# Fitting a nanobody to a DUF2007 domain

An isoleucine on one of the target's strands offers a binder both a hydrophobic side chain to lean on and a backbone to pair with. Nearby, a helix presents glutamates and a tyrosine. The target is a DUF2007 domain-containing protein from Butyricicoccus pullicaecorum, and the binder is a 113-residue nanobody.

Target sequence: MLFDKREVFVSYSERDLYQMQHALEQAGIDYVIRQKDIRPHGGARMRWGGNQDAAIEYRILVDKKDEEQARHVIGRC

Starting nanobody: QVQLQESGGGLVQPGGSLRLSCAASGTIDDIDIMGWYRQAPGKERELVASIFSSGRTPYAESVEGRFTISRDNVKNTLYLQMNSLKPEDTAMYYCRDFNTNSWGQGTQVTVSS

A model of the two together, with the target as the first chain:
């Protein structure tokens, strides 16, 4: 249930997100990922040199019982 | 709720190819970031590929250049194309949706001469 989940990581970087996933997997910690598209037009705009990665916010949530360990693991990255 | 079902596993010789499928059903509008995992007997499971809503597809180093994750939003199906298979790729393969924390039951891939 969502009320049992604690948010331990927020980033706009997919590279950082994948790194945190790997660290949590190695620690055996169960987690879910939420994302929010914060771009005004959902990425429909096309421009040379545009950076669309900054417009998606990624959040990692874990069970309450794992919050302290998860924060420790993520903090070492 | 989301239901995920893998298929496409089997026995293949080293160097061969397989394409895994993961069919999604149920509340599919809740599906978002998805990935493929594998687990060999006696080993910890390993995240091998993810596909993000942006279309980016990070891979584990052990499979990069050989595996390709893709998604068909019309069929609500996730794919893993596995080329240049090695005995080390032998495992049960699972798909997962990271938003709903939904898992399939797995499909076995065996790479053996």
């Amino acid at each position: 249930m969502l009320f049992d989940k604690r948010e331990v990581f927020v980033s706009y970087s997919e590279r950082d997100l994948y790194q945190m996933q790997h660290a949590l997997e190695q620690a055996g910690i169960d987690y879910v990922i939420r994302q929010k598209d914060i771009r005004p037009h959902g990425g429909a705009r096309m421009r040379w040199g545009g950076n669309q990665d900054a417009a998606i916010e990624y959040r990692i949530l874990v069970d309450k019982k794992d919050e302290e360990q998860a924060r420790h693991v993520i903090g070492r990255c | 709720q989301v239901q995920l079902q893998e298929s496409g596993g089997g026995l293949v010789q080293p160097g061969g190819s397989l394409r895994l499928s993961c069919a999604a059903s149920g509340t599919i509008d809740d599906i978002d970031i998805m990935g493929w995992y594998r687990q060999a007997p006696g080993k910890e499971r390993e995240l091998v590929a993810s596909i993000f809503s942006s279309g980016r597809t990070p891979y584990a180093e052990s499979v990069e250049g050989r595996f390709t994750i893709s998604r068909d939003n019309v069929k609500n199906t996730l794919y893993l194309q596995m080329n240049s298979l090695k005995p080390e790729d032998t495992a049960m393969y699972y798909c997962r949706d990271f938003n709903t924390n939904s898992w399939g039951q797995g499909t076995q891939v065996t790479v053996s001469s």

Every structure and outcome here is a model's prediction, untested at the bench. Numbering runs sequentially along each chain and follows no antibody scheme. Each trial makes substitutions in the best nanobody so far, the incumbent.

## The target's strand, from D30 to Q35

Is I33V with R96I favourable or unfavourable for binding? Favourable, the model predicts, and the pair enters the incumbent. Binder V33 still rests against target I33 and Y58 but lets go of Q35. Binder I96 gives up arginine's salt bridge to target D30 and its hydrogen bond to the Y31 backbone. Elsewhere, binder Y37 loses target E25, while CDR2 gains packing against target Y18 and I56. The smaller valine may let that loop settle, though this trial cannot divide the credit.

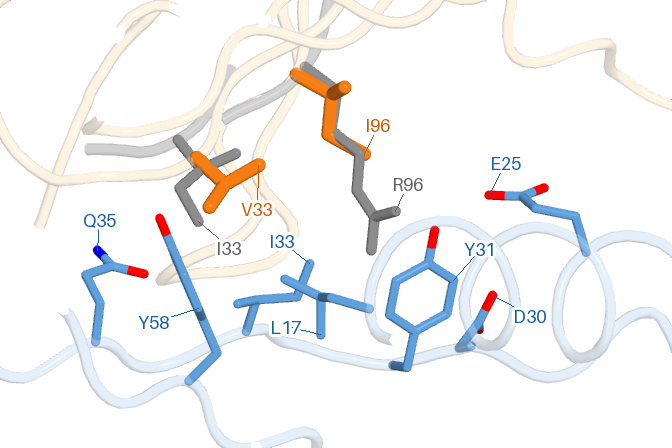
I33V and R96I near target D30, Y31, I33 and Y58, with old side chains gray, new ones orange and target residues blue. These views use one predicted model apiece and draw its polar contacts as dashes; the discussion ignores those that don't recur across predictions.

Good or bad for binding: S50A with N99Q? Very bad, by prediction, so the incumbent stays. Binder S50 only grazes target Y18 and Q21, whereas binder N99 packs and hydrogen-bonds with target R34. The variant cannot be placed reliably, so there are no new contacts to explain the drop.

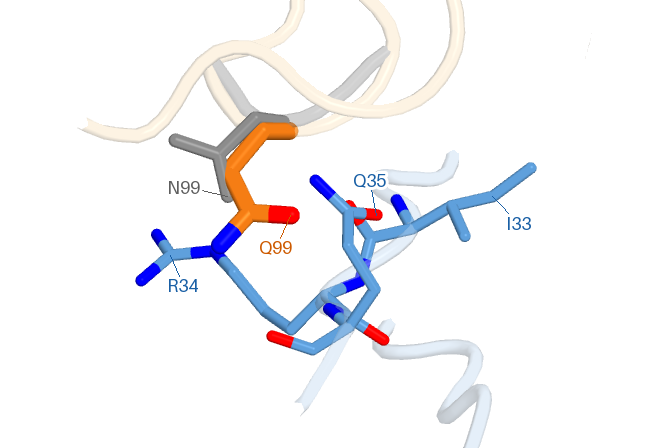
N99Q, laid onto the earlier design's pose, beside target I33, R34 and Q35.

Does N99T improve binding to the target? No, it is predicted to be roughly neutral and is not kept. Threonine trades asparagine's hold on target R34 for hydrogen bonds to target Q35 and the I33 backbone. One small polar side chain seems to serve about as well as the other.

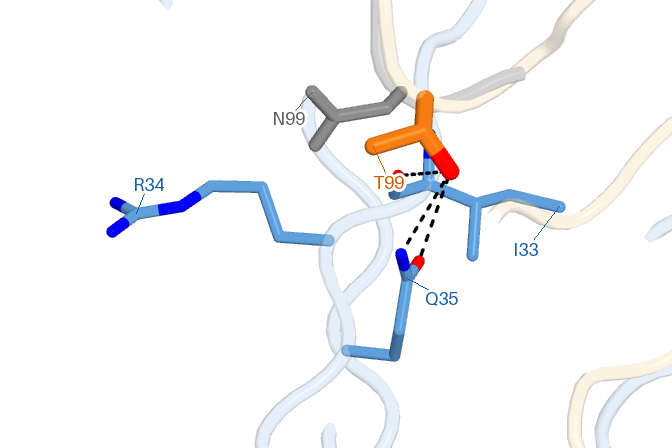
N99T beside target I33, R34 and Q35.

## The hydrophobic centre

Is V33I with F98L favourable or unfavourable? Unfavourable for predicted binding, and both are dropped. In the incumbent, binder V33 and F98 both meet target I33, with F98 also pairing with its backbone and lying against target Y31. Leucine may cover this surface less well than a flat ring, but the variant's pose is uncertain and either substitution could be responsible.

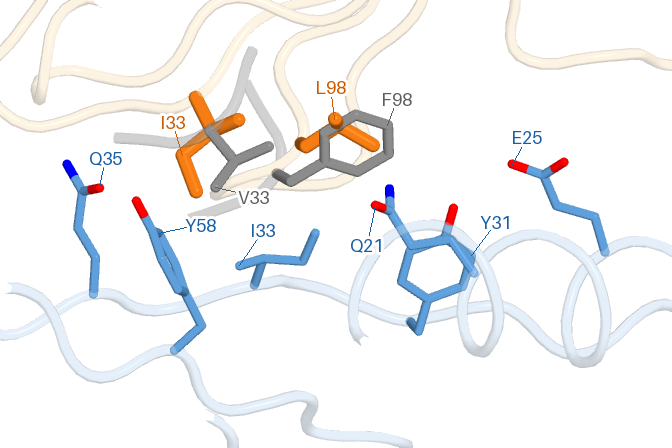
F98L and V33I with target Y31, I33, Q35 and Y58.

Is F52G with F98M good or bad for binding? Bad by a wide computed margin, and the incumbent stands. Both lost rings contact the target: binder F52 covers target E14, L17 and Y18, and binder F98 covers target Y31 and I33. Glycine offers no side chain and methionine is flexible, so lost packing is a plausible cause, although no dependable pose emerges.

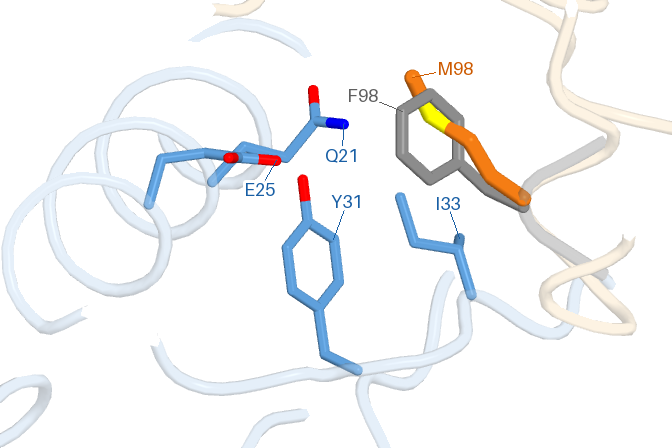
F98M, laid onto the earlier design's pose, near target Q21, E25, Y31 and I33.

## CDR2 and the surrounding loops

Does S53A improve binding? Yes, in the model, and it is carried forward. Like serine, alanine sits against target I56 and hydrogen-bonds through its backbone to target Y58. Binder S50 also gains a hydrogen bond to target Q21. The local contacts do not explain the gain, though shedding a hydroxyl beside a hydrophobic residue may reduce the cost of displacing water.

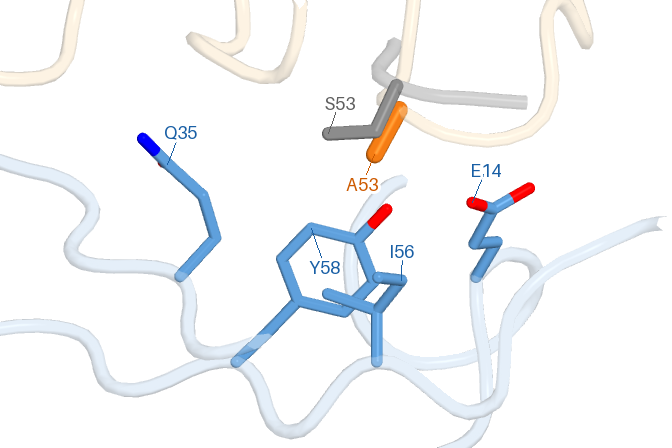
S53A among target E14, Q35, I56 and Y58.

Are D30Y, P58N, Y59L and I96R together favourable or unfavourable? The prediction is favourable, and all four join the incumbent. Binder R96 recovers the salt bridge to target D30 and the bond to the Y31 backbone. Binder Y30 just brushes target D37, binder N58 takes over proline's packing against target Y18, and binder L59 loses a backbone bond to that tyrosine. The restored charge pair is a likely contributor, but it is not isolated here.

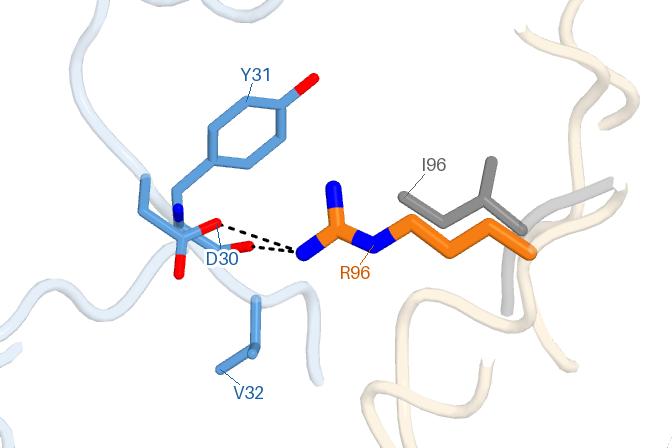
I96R beside target D30, Y31 and V32.

Good or bad for binding: reverting with N58P? Neither, as computed, so asparagine stays. Both side chains lie against target Y18, and binder L59 gains a backbone bond to it without evident benefit. Position 58 therefore probably contributes little to the preceding gain.

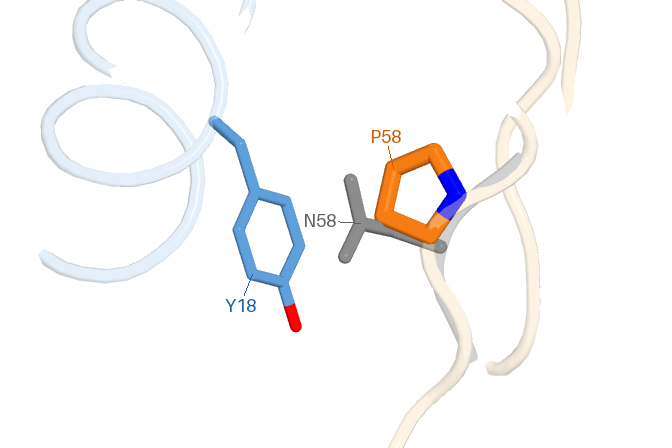
N58P next to target Y18.

Does S54R improve binding? Yes, it is expected to, and this variant becomes the incumbent. Arginine loses serine's side-chain hydrogen bond to target E14, keeps the backbone one, and packs along target E14 and I56. Binder V33 gains a backbone bond to target Q35, and binder F52 reaches target Q21. No salt bridge appears, so the benefit may come mainly from the long side chain's packing.

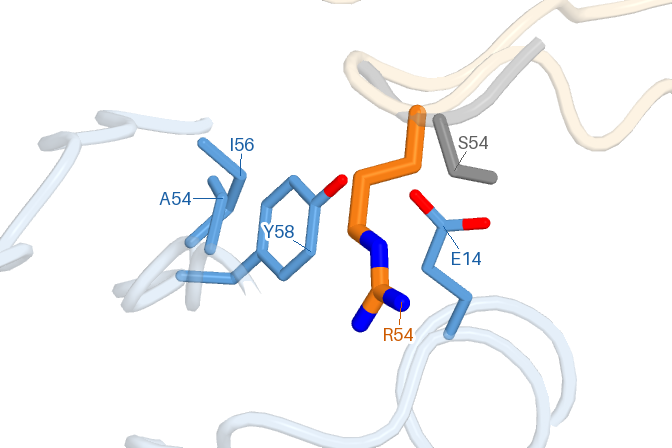
S54R with target E14, A54, I56 and Y58.

Is D32H favourable or unfavourable? Unfavourable for modelled binding, so aspartate remains. Binder D32 hydrogen-bonds to target Q35, while histidine finds no lasting partner. Binder V33 also loses its bond to Q35, and new contacts from neighbouring residues apparently fail to compensate. A compact carboxylate seems to suit the glutamine's amide better than a ring does.

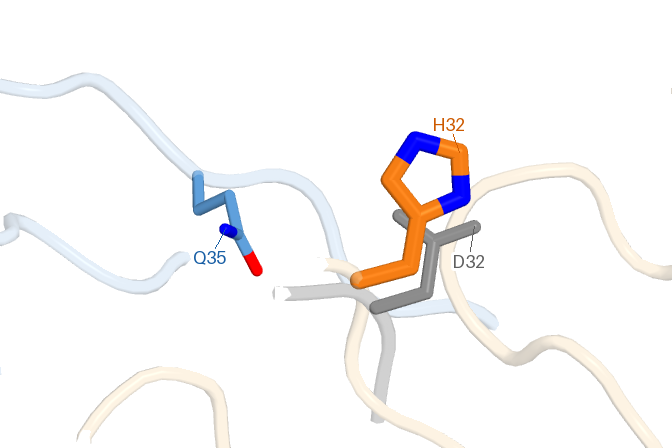
D32H next to target Q35.

Good or bad: A53S, R54S, N58P and F98M together? Very bad for predicted binding, and none is kept. The pose shifts, both serines lose the packing against target I56, and binder M98 keeps the backbone pairing with target I33 but leaves Y31. Undoing two individually helpful substitutions probably hurts, and methionine's share cannot be separated from theirs.

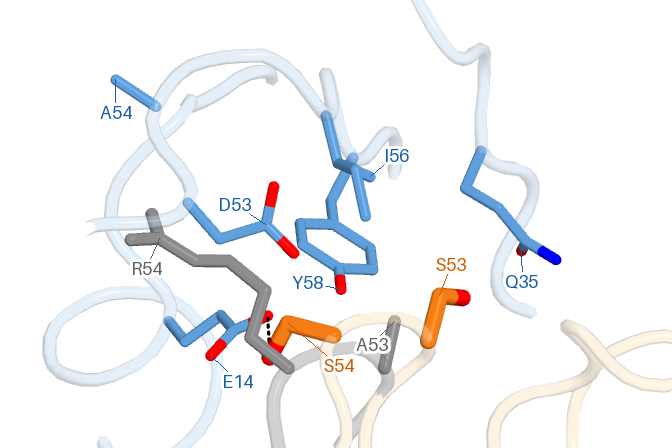
R54S and A53S near target E14, Q35, I56 and Y58.

## Across the helix and strands

Does V33I alone improve binding? No, it makes predicted binding worse, and valine stays. Isoleucine still meets target I33 and Y58, but its backbone bond to target Q35 goes, and binder A53 loses its packing against target I56 and its bond to Y58. One extra methyl group may be enough to nudge CDR2 out of place.

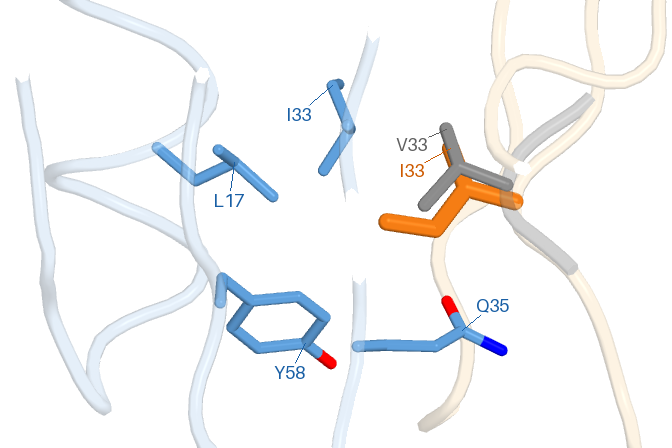
Binder V33I among target L17, I33, Q35 and Y58.

Is R96K favourable or unfavourable? Unfavourable in the model, so arginine is retained. Lysine keeps the charge but only skims target D30 and Y31, losing the salt bridge and the hydrogen bond. Arginine's longer reach and forked guanidinium group probably let it serve both partners at once.

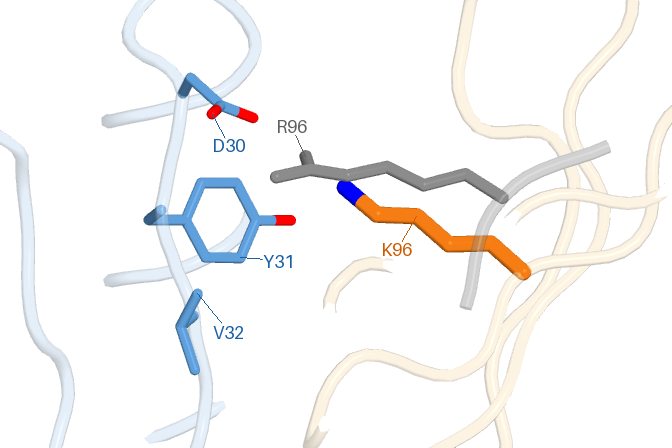
R96K beside target D30, Y31 and V32.

Good or bad for binding: R54N? Bad, by prediction, and it is set aside. Asparagine still packs and hydrogen-bonds with target E14 but no longer touches target I56, and binder F52 loses target Q21. Like serine, it appears too short to span helix and strand.

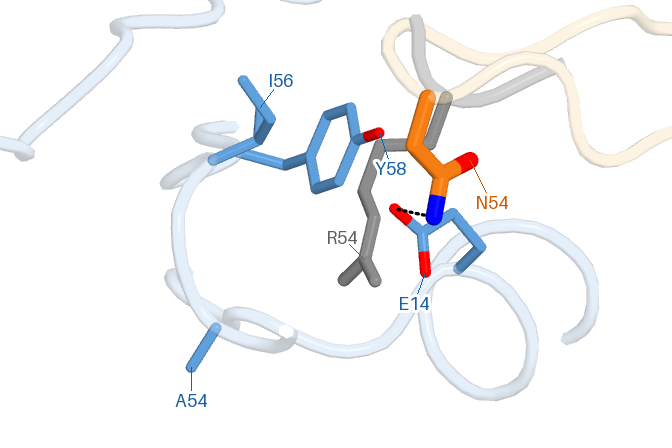
R54N with target E14, A54, I56 and Y58.

Do D32R, V33L, F52N and R56S improve binding? No, computed binding is far worse, and the incumbent holds. Binder R32 loses the hydrogen bond to target Q35, and binder L33 leaves target Y58. Binder N52 and S56 replace packing against the helix with hydrogen bonds to target E14. The pose shifts, and framework residue L47 parts from target Q21 and E25. The new polar bonds seem poor payment for the lost packing, though no single substitution can be blamed.

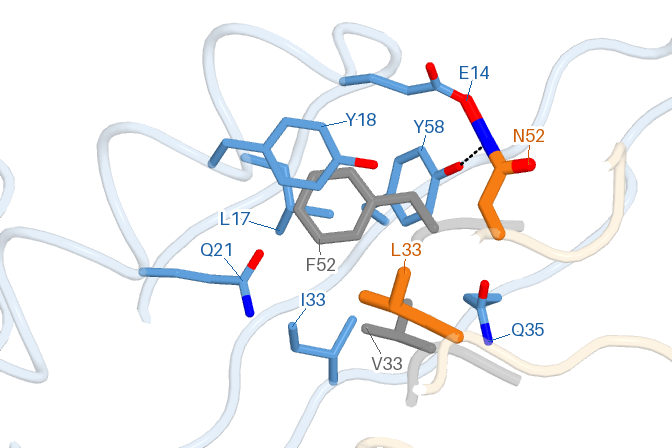
F52N and V33L near target E14, L17, Y18, I33 and Y58.

Are I31Q, F52L, A53K and N99E favourable or unfavourable? Strongly unfavourable, the model predicts, and all are discarded. Binder L52 keeps much of the helix contact but misses target Q21, and binder K53 loses target Y58. Binder Q31, K53 and E99 all engage target Q35, while binder D32 and V33 lose their bonds to it. Crowding around that glutamine is one possible explanation.

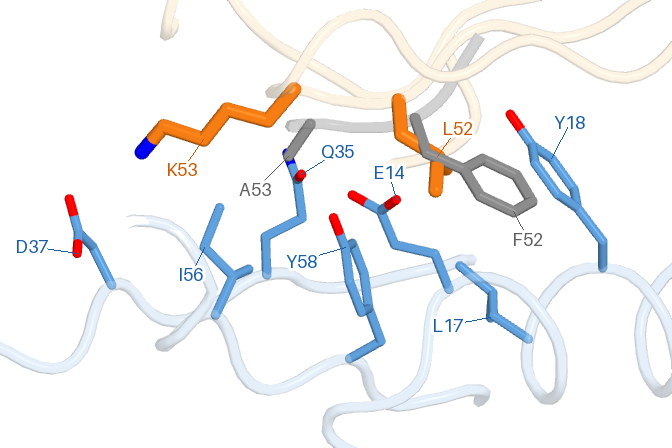
F52L and A53K among target E14, L17, Y18, Q35, I56 and Y58.

## The whole interface

The best design is the incumbent established by S54R, and it is predicted to bind far better than the start, with a confidently modelled interface. It carries D30Y, I33V, S53A, S54R, P58N and Y59L, with the original arginine back at position 96.

Final nanobody: QVQLQESGGGLVQPGGSLRLSCAASGTIDYIDVMGWYRQAPGKERELVASIFARGRTNLAESVEGRFTISRDNVKNTLYLQMNSLKPEDTAMYYCRDFNTNSWGQGTQVTVSS

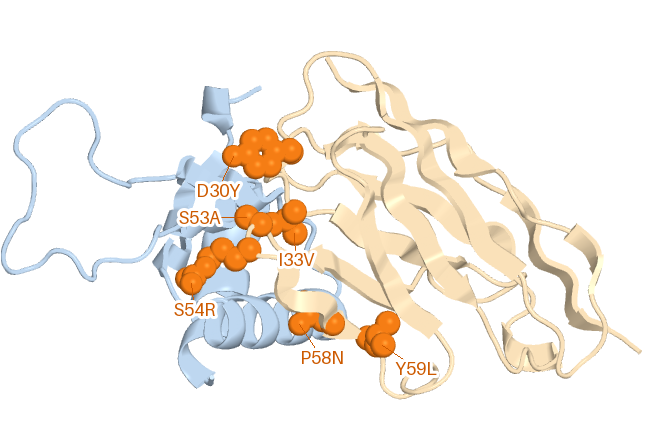
The final complex, with the target pale blue, the binder pale orange and side chains that differ from the start as orange spheres.

What does this target want from a binder? The predictions favour small hydrophobic side chains where the fit seems close: valine at 33 against target I33 and Y58, and alanine at 53 against target I56. They favour arginine where reach seems to matter, at 54 across target E14 and I56 and at 96 for target D30 and the Y31 backbone. Aspartate at 32 is the preferred partner for target Q35.

They also favour keeping binder F52 on the helix and F98 on the strand, although the evidence for both comes only from combined substitutions. Binder position 58 tolerates proline or asparagine, and 99 tolerates asparagine or threonine. The predictions argue against shortening either arginine, adding bulk at 32 or 33, or giving up broad packing for extra hydrogen bonds.